Reading a nanobody interface on a protein adenylyltransferase

The target is a protein adenylyltransferase, or possibly one domain of it, and the binder is a nanobody of 125 residues.

Target sequence: MARIYVDKESIAAFCHKHHIRRLSLFGSVLREDFAPDSDIDVLADFEPGHFPGLFGISRMERELSAILEGRRIDLRTAEDLSRYFRDDVLKEAEVQYAQG

Starting nanobody: QVQLQESGGGLVQAGGSLRLSCTTSGFTSSSYTNSWFRQAPGEEREFVGAIGRFGGLTGYADSVEGRFTISRDNAKNTFYLQMNSLKTEDTAVYYCARLGPRSTGLMEPEEYDVWGQGTQVTVSS

This is the structural model for those sequences.
């Protein structure tokens, strides 16, 4: 369970704006070692044909930071995760938004 | 102990190519956004391009897009700037830099927390 407040309306609007099919939290934000200076690890699955470039990722991290208590955001996709790490992240991730 | 060191600068004729290297130490390069900037005499540092923390996503200033390519070799802790179709206006000191962990502005020099010493690129007509 995420250890920060997540405004679901704001997250849904963000995902709709950026063509994200599924957005999940993972990492320390879900655990007891989550600290005031911890980054928020976010996993995003984008609609086909809507994969962002580097500037797009940077903008999304800034927008998500504003939604998530001003925290620093580490926005990842499944392709960005190492093969070994990927399966563990996908098992632990907590979905915050998903398209029907 | 965090350091970046540029190499590969030199003199090249317009239309030519040059490849710059940035060797990093004291941190895992792929965990940070790393960028190239350049500075001509009397001007401010200008963003050239960046390579992201993962997946190898890149972004470029309009003035160099299509001519310059950034890549990274994680095994060597090195990232590169391949410069093709060089123009005299590309003449500058080129710097590599690491984006600060709290930073959201890729194109702003003040958002970068570690800089290399710079390498001169001179493009003659």
């Amino acid at each position: 369970m995420a250890r920060i407040y997540v405004d679901k309306e704001s997250i849904a609007a963000f995902c709709h704006k950026h063509h994200i099919r599924r957005l999940s939290l993972f990492g320390s934000v879900l655990r007891e070692d989550f600290a005031p200076d911890s980054d928020i690890d976010v996993l995003a699955d984008f609609e086909p044909g809507h994969f962002p470039g580097l500037f797009g990722i940077s903008r999304m991290e800034r927008e998500l930071s504003a939604i998530l208590e001003g925290r620093r955001i580490d926005l990842r996709t499944a392709e960005d995760l190492s093969r070994y790490f990927r399966d563990d992240v996908l098992k632990e991730a907590e979905v915050q938004y998903a398209q029907g | 102990q965090v350091q970046l060191q540029e190499s590969g600068g030199g003199l090249v004729q317009a239309g030519g190519s040059l490849r710059l290297s940035c060797t990093t130490s004291g941190f895992t390069s792929s965990s940070y956004t790393n960028s190239w900037f350049r500075q001509a005499p009397g001007e401010e540092r200008e963003f050239v391009g960046a390579i992201g923390r993962f997946g190898g996503l890149t972004g470029y200033a309009d003035s160099v897009e299509g001519r310059f390519t950034i890549s990274r070799d994680n095994a060597k802790n090195t990232f590169y700037l391949q410069m093709n179709s060089l123009k005299t206006e590309d003449t500058a000191v080129y710097y590599c830099a690491r984006l600060g962990p709290r930073s959201t502005g890729l194109m702003e020099p003040e958002e970068y927390d570690v800089w290399g010493q710079g390498t001169q690129v001179t493009v003659s007509s």

The site on the target includes a helical stretch from Leu54 to Ser65, a strand from Ile73 to Arg76, and loops bearing Asp37, Asp39 and Arg72. The nanobody meets it mainly with two binding loops, CDR2 and CDR3. Numbering is sequential along each chain and follows no antibody scheme. All structures and binding effects here are model predictions, not experimental findings. Each step alters the best design so far, called the parent.

Step 1 makes the change G59D in CDR2, where the glycine only grazes target Leu54 and Phe55. The prediction for G59D is binding greatly weakened relative to the parent. No reliable pose emerges, so there are no new contacts to read, but a charge beside two hydrophobic residues is probably costly.

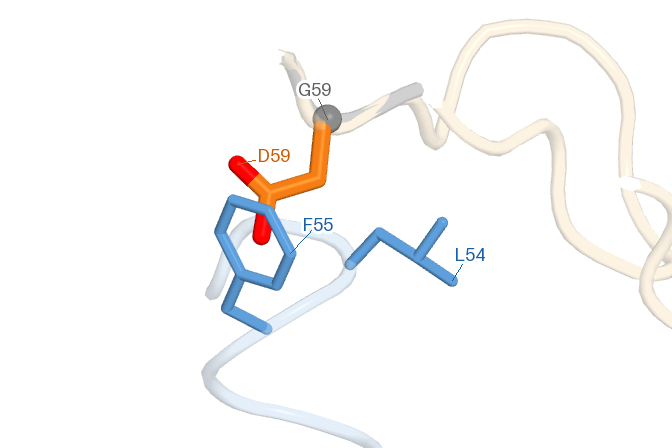
G59D laid onto the parent's pose, with the old residue in gray, the new side chain in orange and target Leu54 and Phe55 in blue. Throughout, dashed lines are the polar contacts of just the one model drawn; some don't hold up in repeat predictions, and the text doesn't count them.

Step 2 tries G59S at the same glycine, beside target Leu54 and Phe55. Were the binder to take it on, the expected result would be a large loss of binding. Again the nanobody cannot be placed with confidence. Serine is small and neutral, so charge cannot be the whole explanation. The position may lack room for a side chain, or need a backbone shape that only glycine adopts easily.

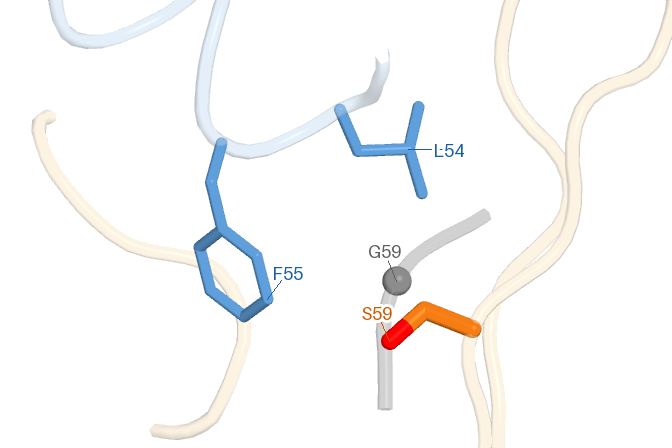
G59S beside target Leu54 and Phe55.

Step 3 combines R53Q and G55L in CDR2. Binder Arg53 forms salt bridges with target Glu61 and Asp74, despite lying near the like charge of target Arg72, while binder Gly55 brushes target Asp80. Owing to the pair, the complex is predicted to weaken. Its pose is uncertain. Lost salt bridges are a plausible cause, but the two changes cannot be separated.

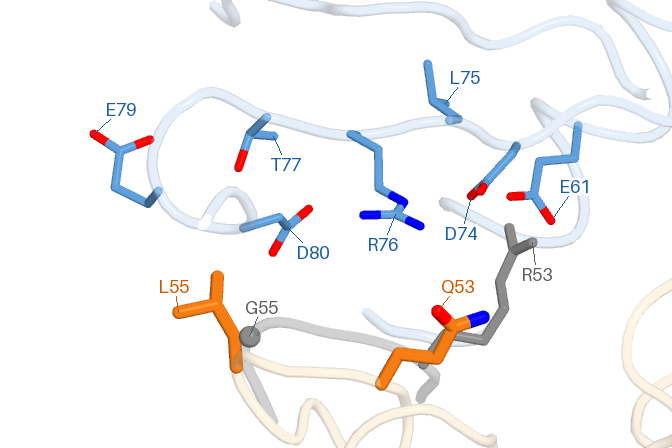
R53Q and G55L, with target residues including Glu61, Asp74 and Asp80.

Step 4 combines F54Y in CDR2 with P101Y in CDR3. Binder Phe54 rests against target Leu75, Arg76 and Asp80, and binder Pro101 lies against target Arg72, hydrogen bonding to it through the backbone. With these changes, predicted binding improves, and both are carried forward. Tyr54 sits against target Asp74 and Arg76, while Tyr101 stays on target Arg72 and adds a hydrogen bond to Asp39. Binder Arg53 gives up its packing against Asp74. Tyrosine offers a ring and a hydrogen bond donor, which may suit this mix of arginines and aspartates, though neither change can take the credit alone.

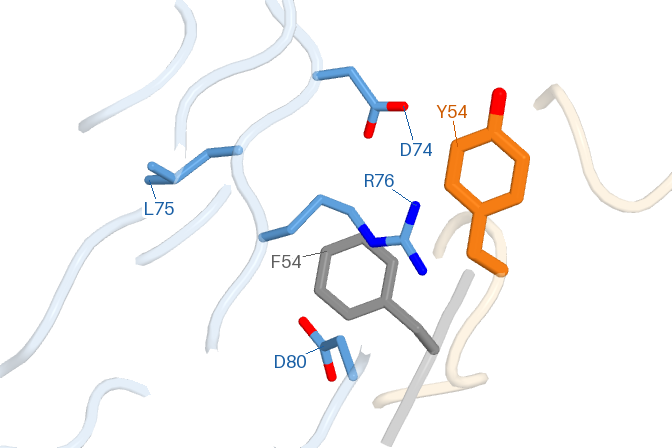
F54Y with target Asp74, Leu75, Arg76 and Asp80.

Step 5 makes R53L, replacing the arginine that pairs with target Glu61 in the new parent. Adopting it would bring a large predicted loss of binding. The variant has no dependable pose. Leucine is shorter and uncharged, so it presumably leaves the acidic patch without a partner.

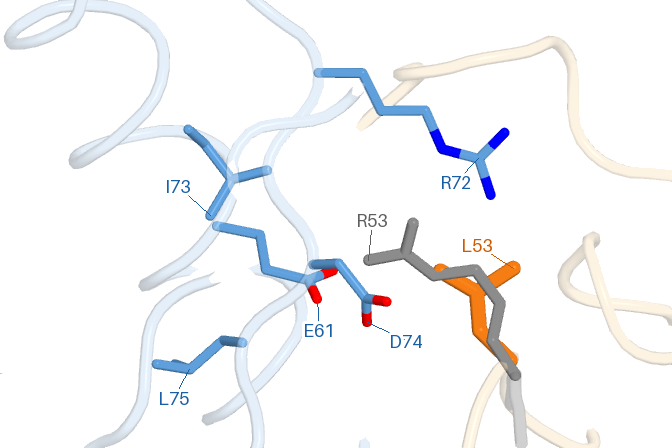
R53L laid onto the parent's pose, near target Glu61, Arg72 and Asp74.

Step 6 makes L106V in CDR3, where the leucine nestles against target Leu54, Phe55 and Ser58. With this change the modelled complex holds about as well as before, and the parent is kept. Valine retains only the Phe55 contact, and binder Thr104 loses its backbone hydrogen bond to target Ser58. A smaller hydrophobic group seems sufficient, even with fewer contacts.

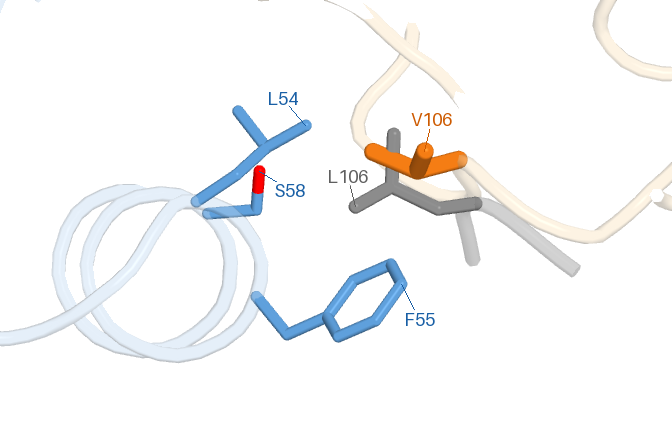
L106V with target Leu54, Phe55 and Ser58.

Step 7 pairs G59D with T104Y. Binder Gly59 skims target Leu54 and Phe55, while Thr104 in CDR3 bonds to target Ser58 through its backbone and both touches and hydrogen bonds to Arg62. The prediction for the pair is greatly weakened binding. No convincing pose is found. G59D is damaging by itself in step 1, so this says little about tyrosine at 104.

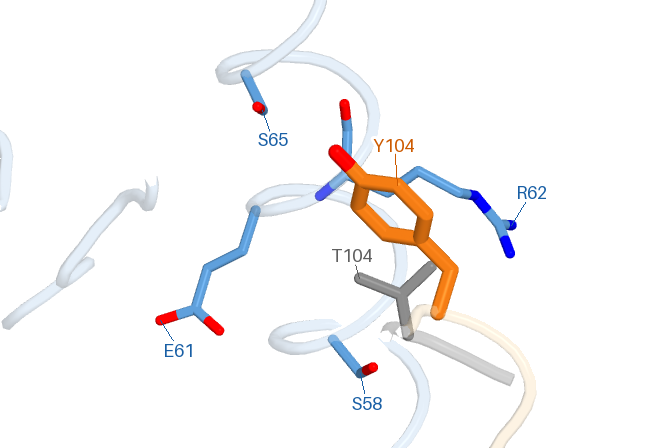
T104Y laid onto the parent's pose, with target Ser58, Glu61, Arg62 and Ser65.

Step 8 makes R102W in CDR3, where the arginine lies against target Arg72. Were the binder to accept it, the computed result would be a severe loss of binding. The pose becomes unreliable. A broad, rigid indole may not fit where a flexible arginine does, but the contacts do not settle the matter.

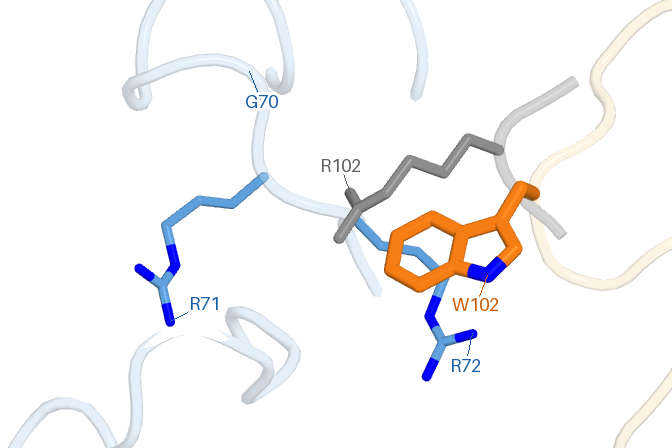
R102W with target Gly70, Arg71 and Arg72.

Step 9 makes T104W, replacing the threonine that contacts target Ser58 and Arg62. Owing to this change, the modelled complex strengthens, and the variant becomes the parent. Trp104 keeps the backbone bond to Ser58, drops the hydrogen bond to Arg62, and lies across both Glu61 and Arg62 of the target. Long charged side chains have hydrocarbon stems, and covering these with a ring probably accounts for the gain.

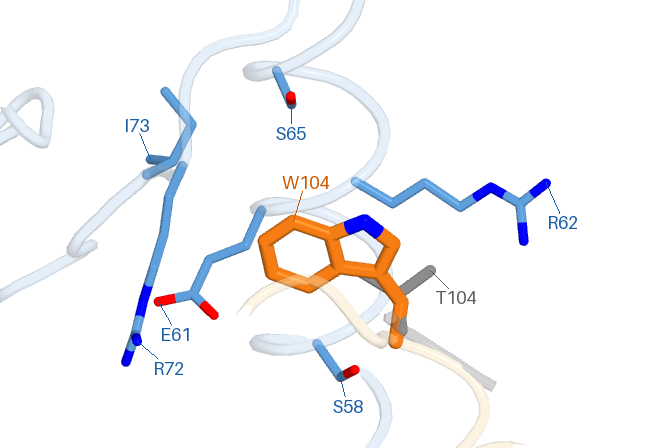
T104W with target residues including Ser58, Glu61 and Arg62.

Step 10 makes G105W at the next CDR3 position, which has no lasting contact with the target. Predicted binding is about unchanged, so the parent stays. Trp105 reaches target Arg62, but three hydrogen bonds disappear: binder Ser31 to target Arg72, binder Arg102 to target Gly70, and binder Trp104 to target Ser58. The gain and the losses may simply cancel.

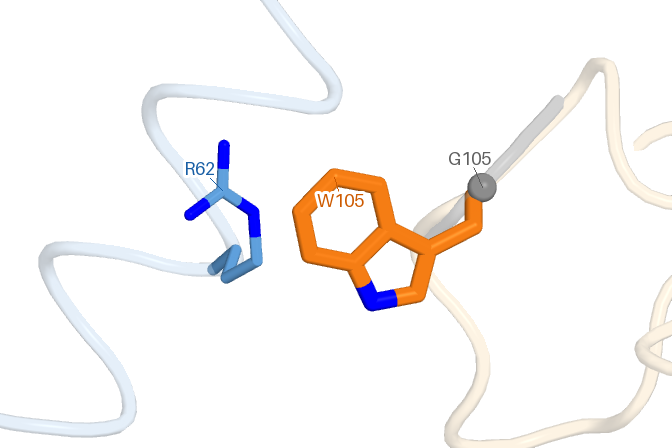
G105W beside target Arg62.

Step 11 makes R53Y, at the arginine bridging target Glu61 and Asp74. Taking it on would mean a large loss of predicted binding. Tyr53 touches and hydrogen bonds to Asp74, and binder Trp104 gains contact with target Arg72, but both salt bridges are gone. Binder Tyr54 also loses its hold on Asp74, and binder Ser31 its bond to Arg72. Together with the glutamine and leucine variants, this suggests that position 53 needs its positive charge.

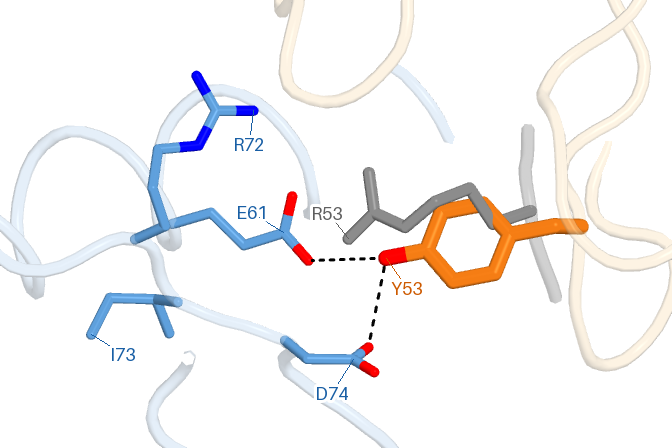
R53Y with target Glu61, Arg72, Ile73 and Asp74.

Step 12 makes T58L in CDR2, where the threonine has only a glancing contact with target Leu54. As a result, the complex is predicted to weaken sharply. There is no trustworthy pose, and so light a contact does not explain the loss. The threonine may help to hold the shape of the nanobody itself.

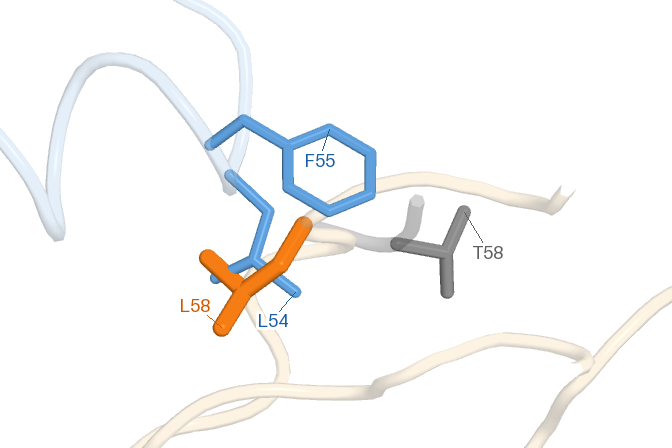
T58L laid onto the parent's pose, near target Leu54 and Phe55.

Step 13 makes Y101F. The binder's tyrosine hydrogen bonds to target Asp39 and holds target Arg72 by packing and a backbone bond. The prediction is binding greatly weakened relative to the parent. Phe101 loses these contacts and merely brushes target Asp74, while binder Trp104 picks up Arg72. Only a hydroxyl has been removed, so its bond to Asp39 probably helps to anchor CDR3.

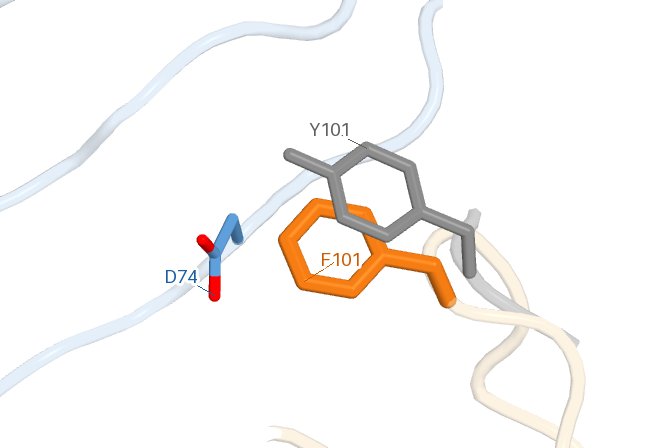
Y101F near target Asp74, with the parent laid onto the variant's pose.

Step 14 combines Y101F with R102Y. In the parent, Tyr101 engages target Asp39 and Arg72, and Arg102 bonds to the backbone of target Gly70. Were the binder to carry both changes, a loss of binding would be expected. This time Phe101 keeps its packing and backbone bond with Arg72, and Tyr102 also leans on that residue, but the bonds to Asp39 and Gly70 are absent. The loss is milder than with Y101F alone, so Tyr102 may partly compensate.

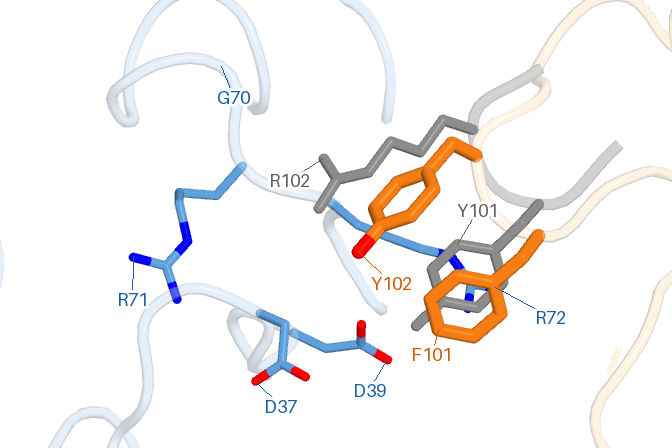
Y101F and R102Y, with target residues including Asp39, Gly70 and Arg72.

Step 15 makes W104Y, where the tryptophan covers target Glu61 and Arg62 and bonds to Ser58 through its backbone. Owing to W104Y, the complex is predicted to strengthen, and the change is carried forward. Tyr104 keeps those contacts, reaches target Ser65, and hydrogen bonds to the backbone of target Ile73. Binder Arg102 switches from the backbone of target Gly70 to that of Asp37, and binder Ser31 loses its bond to target Arg72. Tyrosine seems to serve both helix and strand, one with its ring and the other with its hydroxyl. This also points to G59D as the cause of the loss in step 7.

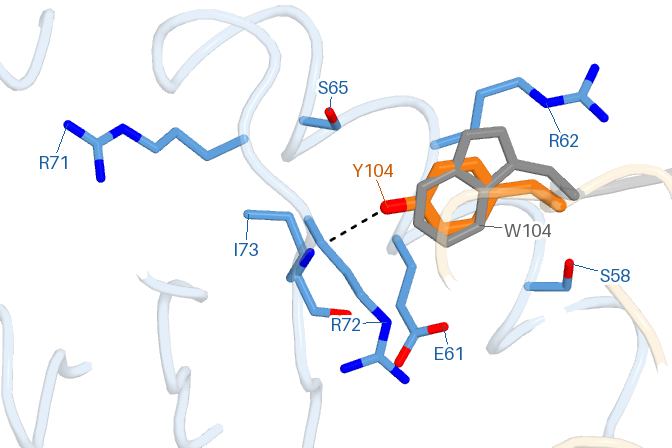
W104Y with target residues including Glu61, Arg62, Ser65 and Ile73.

Step 16 pairs G59I with Y104W. Binder Gly59 lies at the edge of target Leu54 and Phe55, and binder Tyr104 spans the target's helix and Ile73. For this pair, computed binding is far weaker than the parent's. No pose can be assigned with confidence. The design from step 9 has a defined pose with Trp104 and differs only at position 59, so isoleucine is probably the main problem, in keeping with aspartate and serine there.

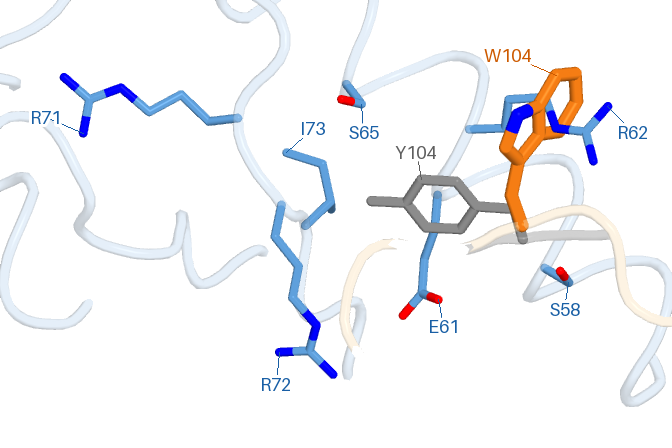
Y104W laid onto the parent's pose, with target residues including Glu61, Arg62 and Ile73.

Step 17 makes Y104F, at the tyrosine that lies along the target's helix and bonds to the Ile73 backbone. Were the binder to take it on, the predicted result would be a loss of binding. Phe104 preserves the contacts with target Ser58, Glu61, Arg62 and Ser65 and lacks only the bond to Ile73, a good indication that the hydroxyl contributes.

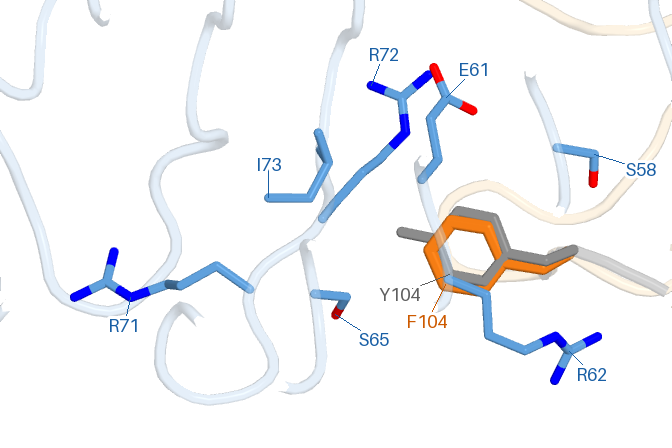
Y104F with target residues including Glu61, Arg62, Ser65 and Ile73.

The best design in the series is the one from step 15, carrying F54Y, P101Y and T104Y relative to the start. Its predicted binding is far better than the starting nanobody's, and its interface is modelled with moderate confidence.

Best design: QVQLQESGGGLVQAGGSLRLSCTTSGFTSSSYTNSWFRQAPGEEREFVGAIGRYGGLTGYADSVEGRFTISRDNAKNTFYLQMNSLKTEDTAVYYCARLGYRSYGLMEPEEYDVWGQGTQVTVSS

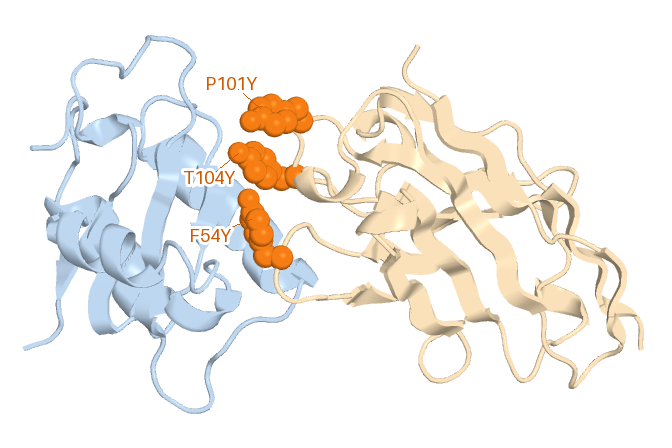
The whole final complex, with the target in pale blue, the binder in pale orange and the side chains that differ from the start as orange spheres.

Against this target, the predictions favor an arginine at binder position 53 to pair with target Glu61 and Asp74, and tyrosines at 101 and 104. Their rings lie on target Arg72 and on the helix respectively, while their hydroxyls reach target Asp39 and the Ile73 backbone. Tyrosine at binder position 54 fits against target Asp74, Arg76 and Asp80, although it is never tested alone. Binder Phe47, Leu57, Leu106 and Met107 give hydrophobic cover to target Leu54 and Phe55, with valine tolerated at 106, as is tryptophan at neighboring 105.

The predictions also favor keeping binder Thr58, Gly59 and Arg102, even though the first two scarcely meet the target. They argue against removing the charge at 53, stripping the hydroxyl from 101 or 104, placing leucine at 58 or tryptophan at 102, and giving position 59 any of the side chains tried, whether charged, polar or hydrophobic.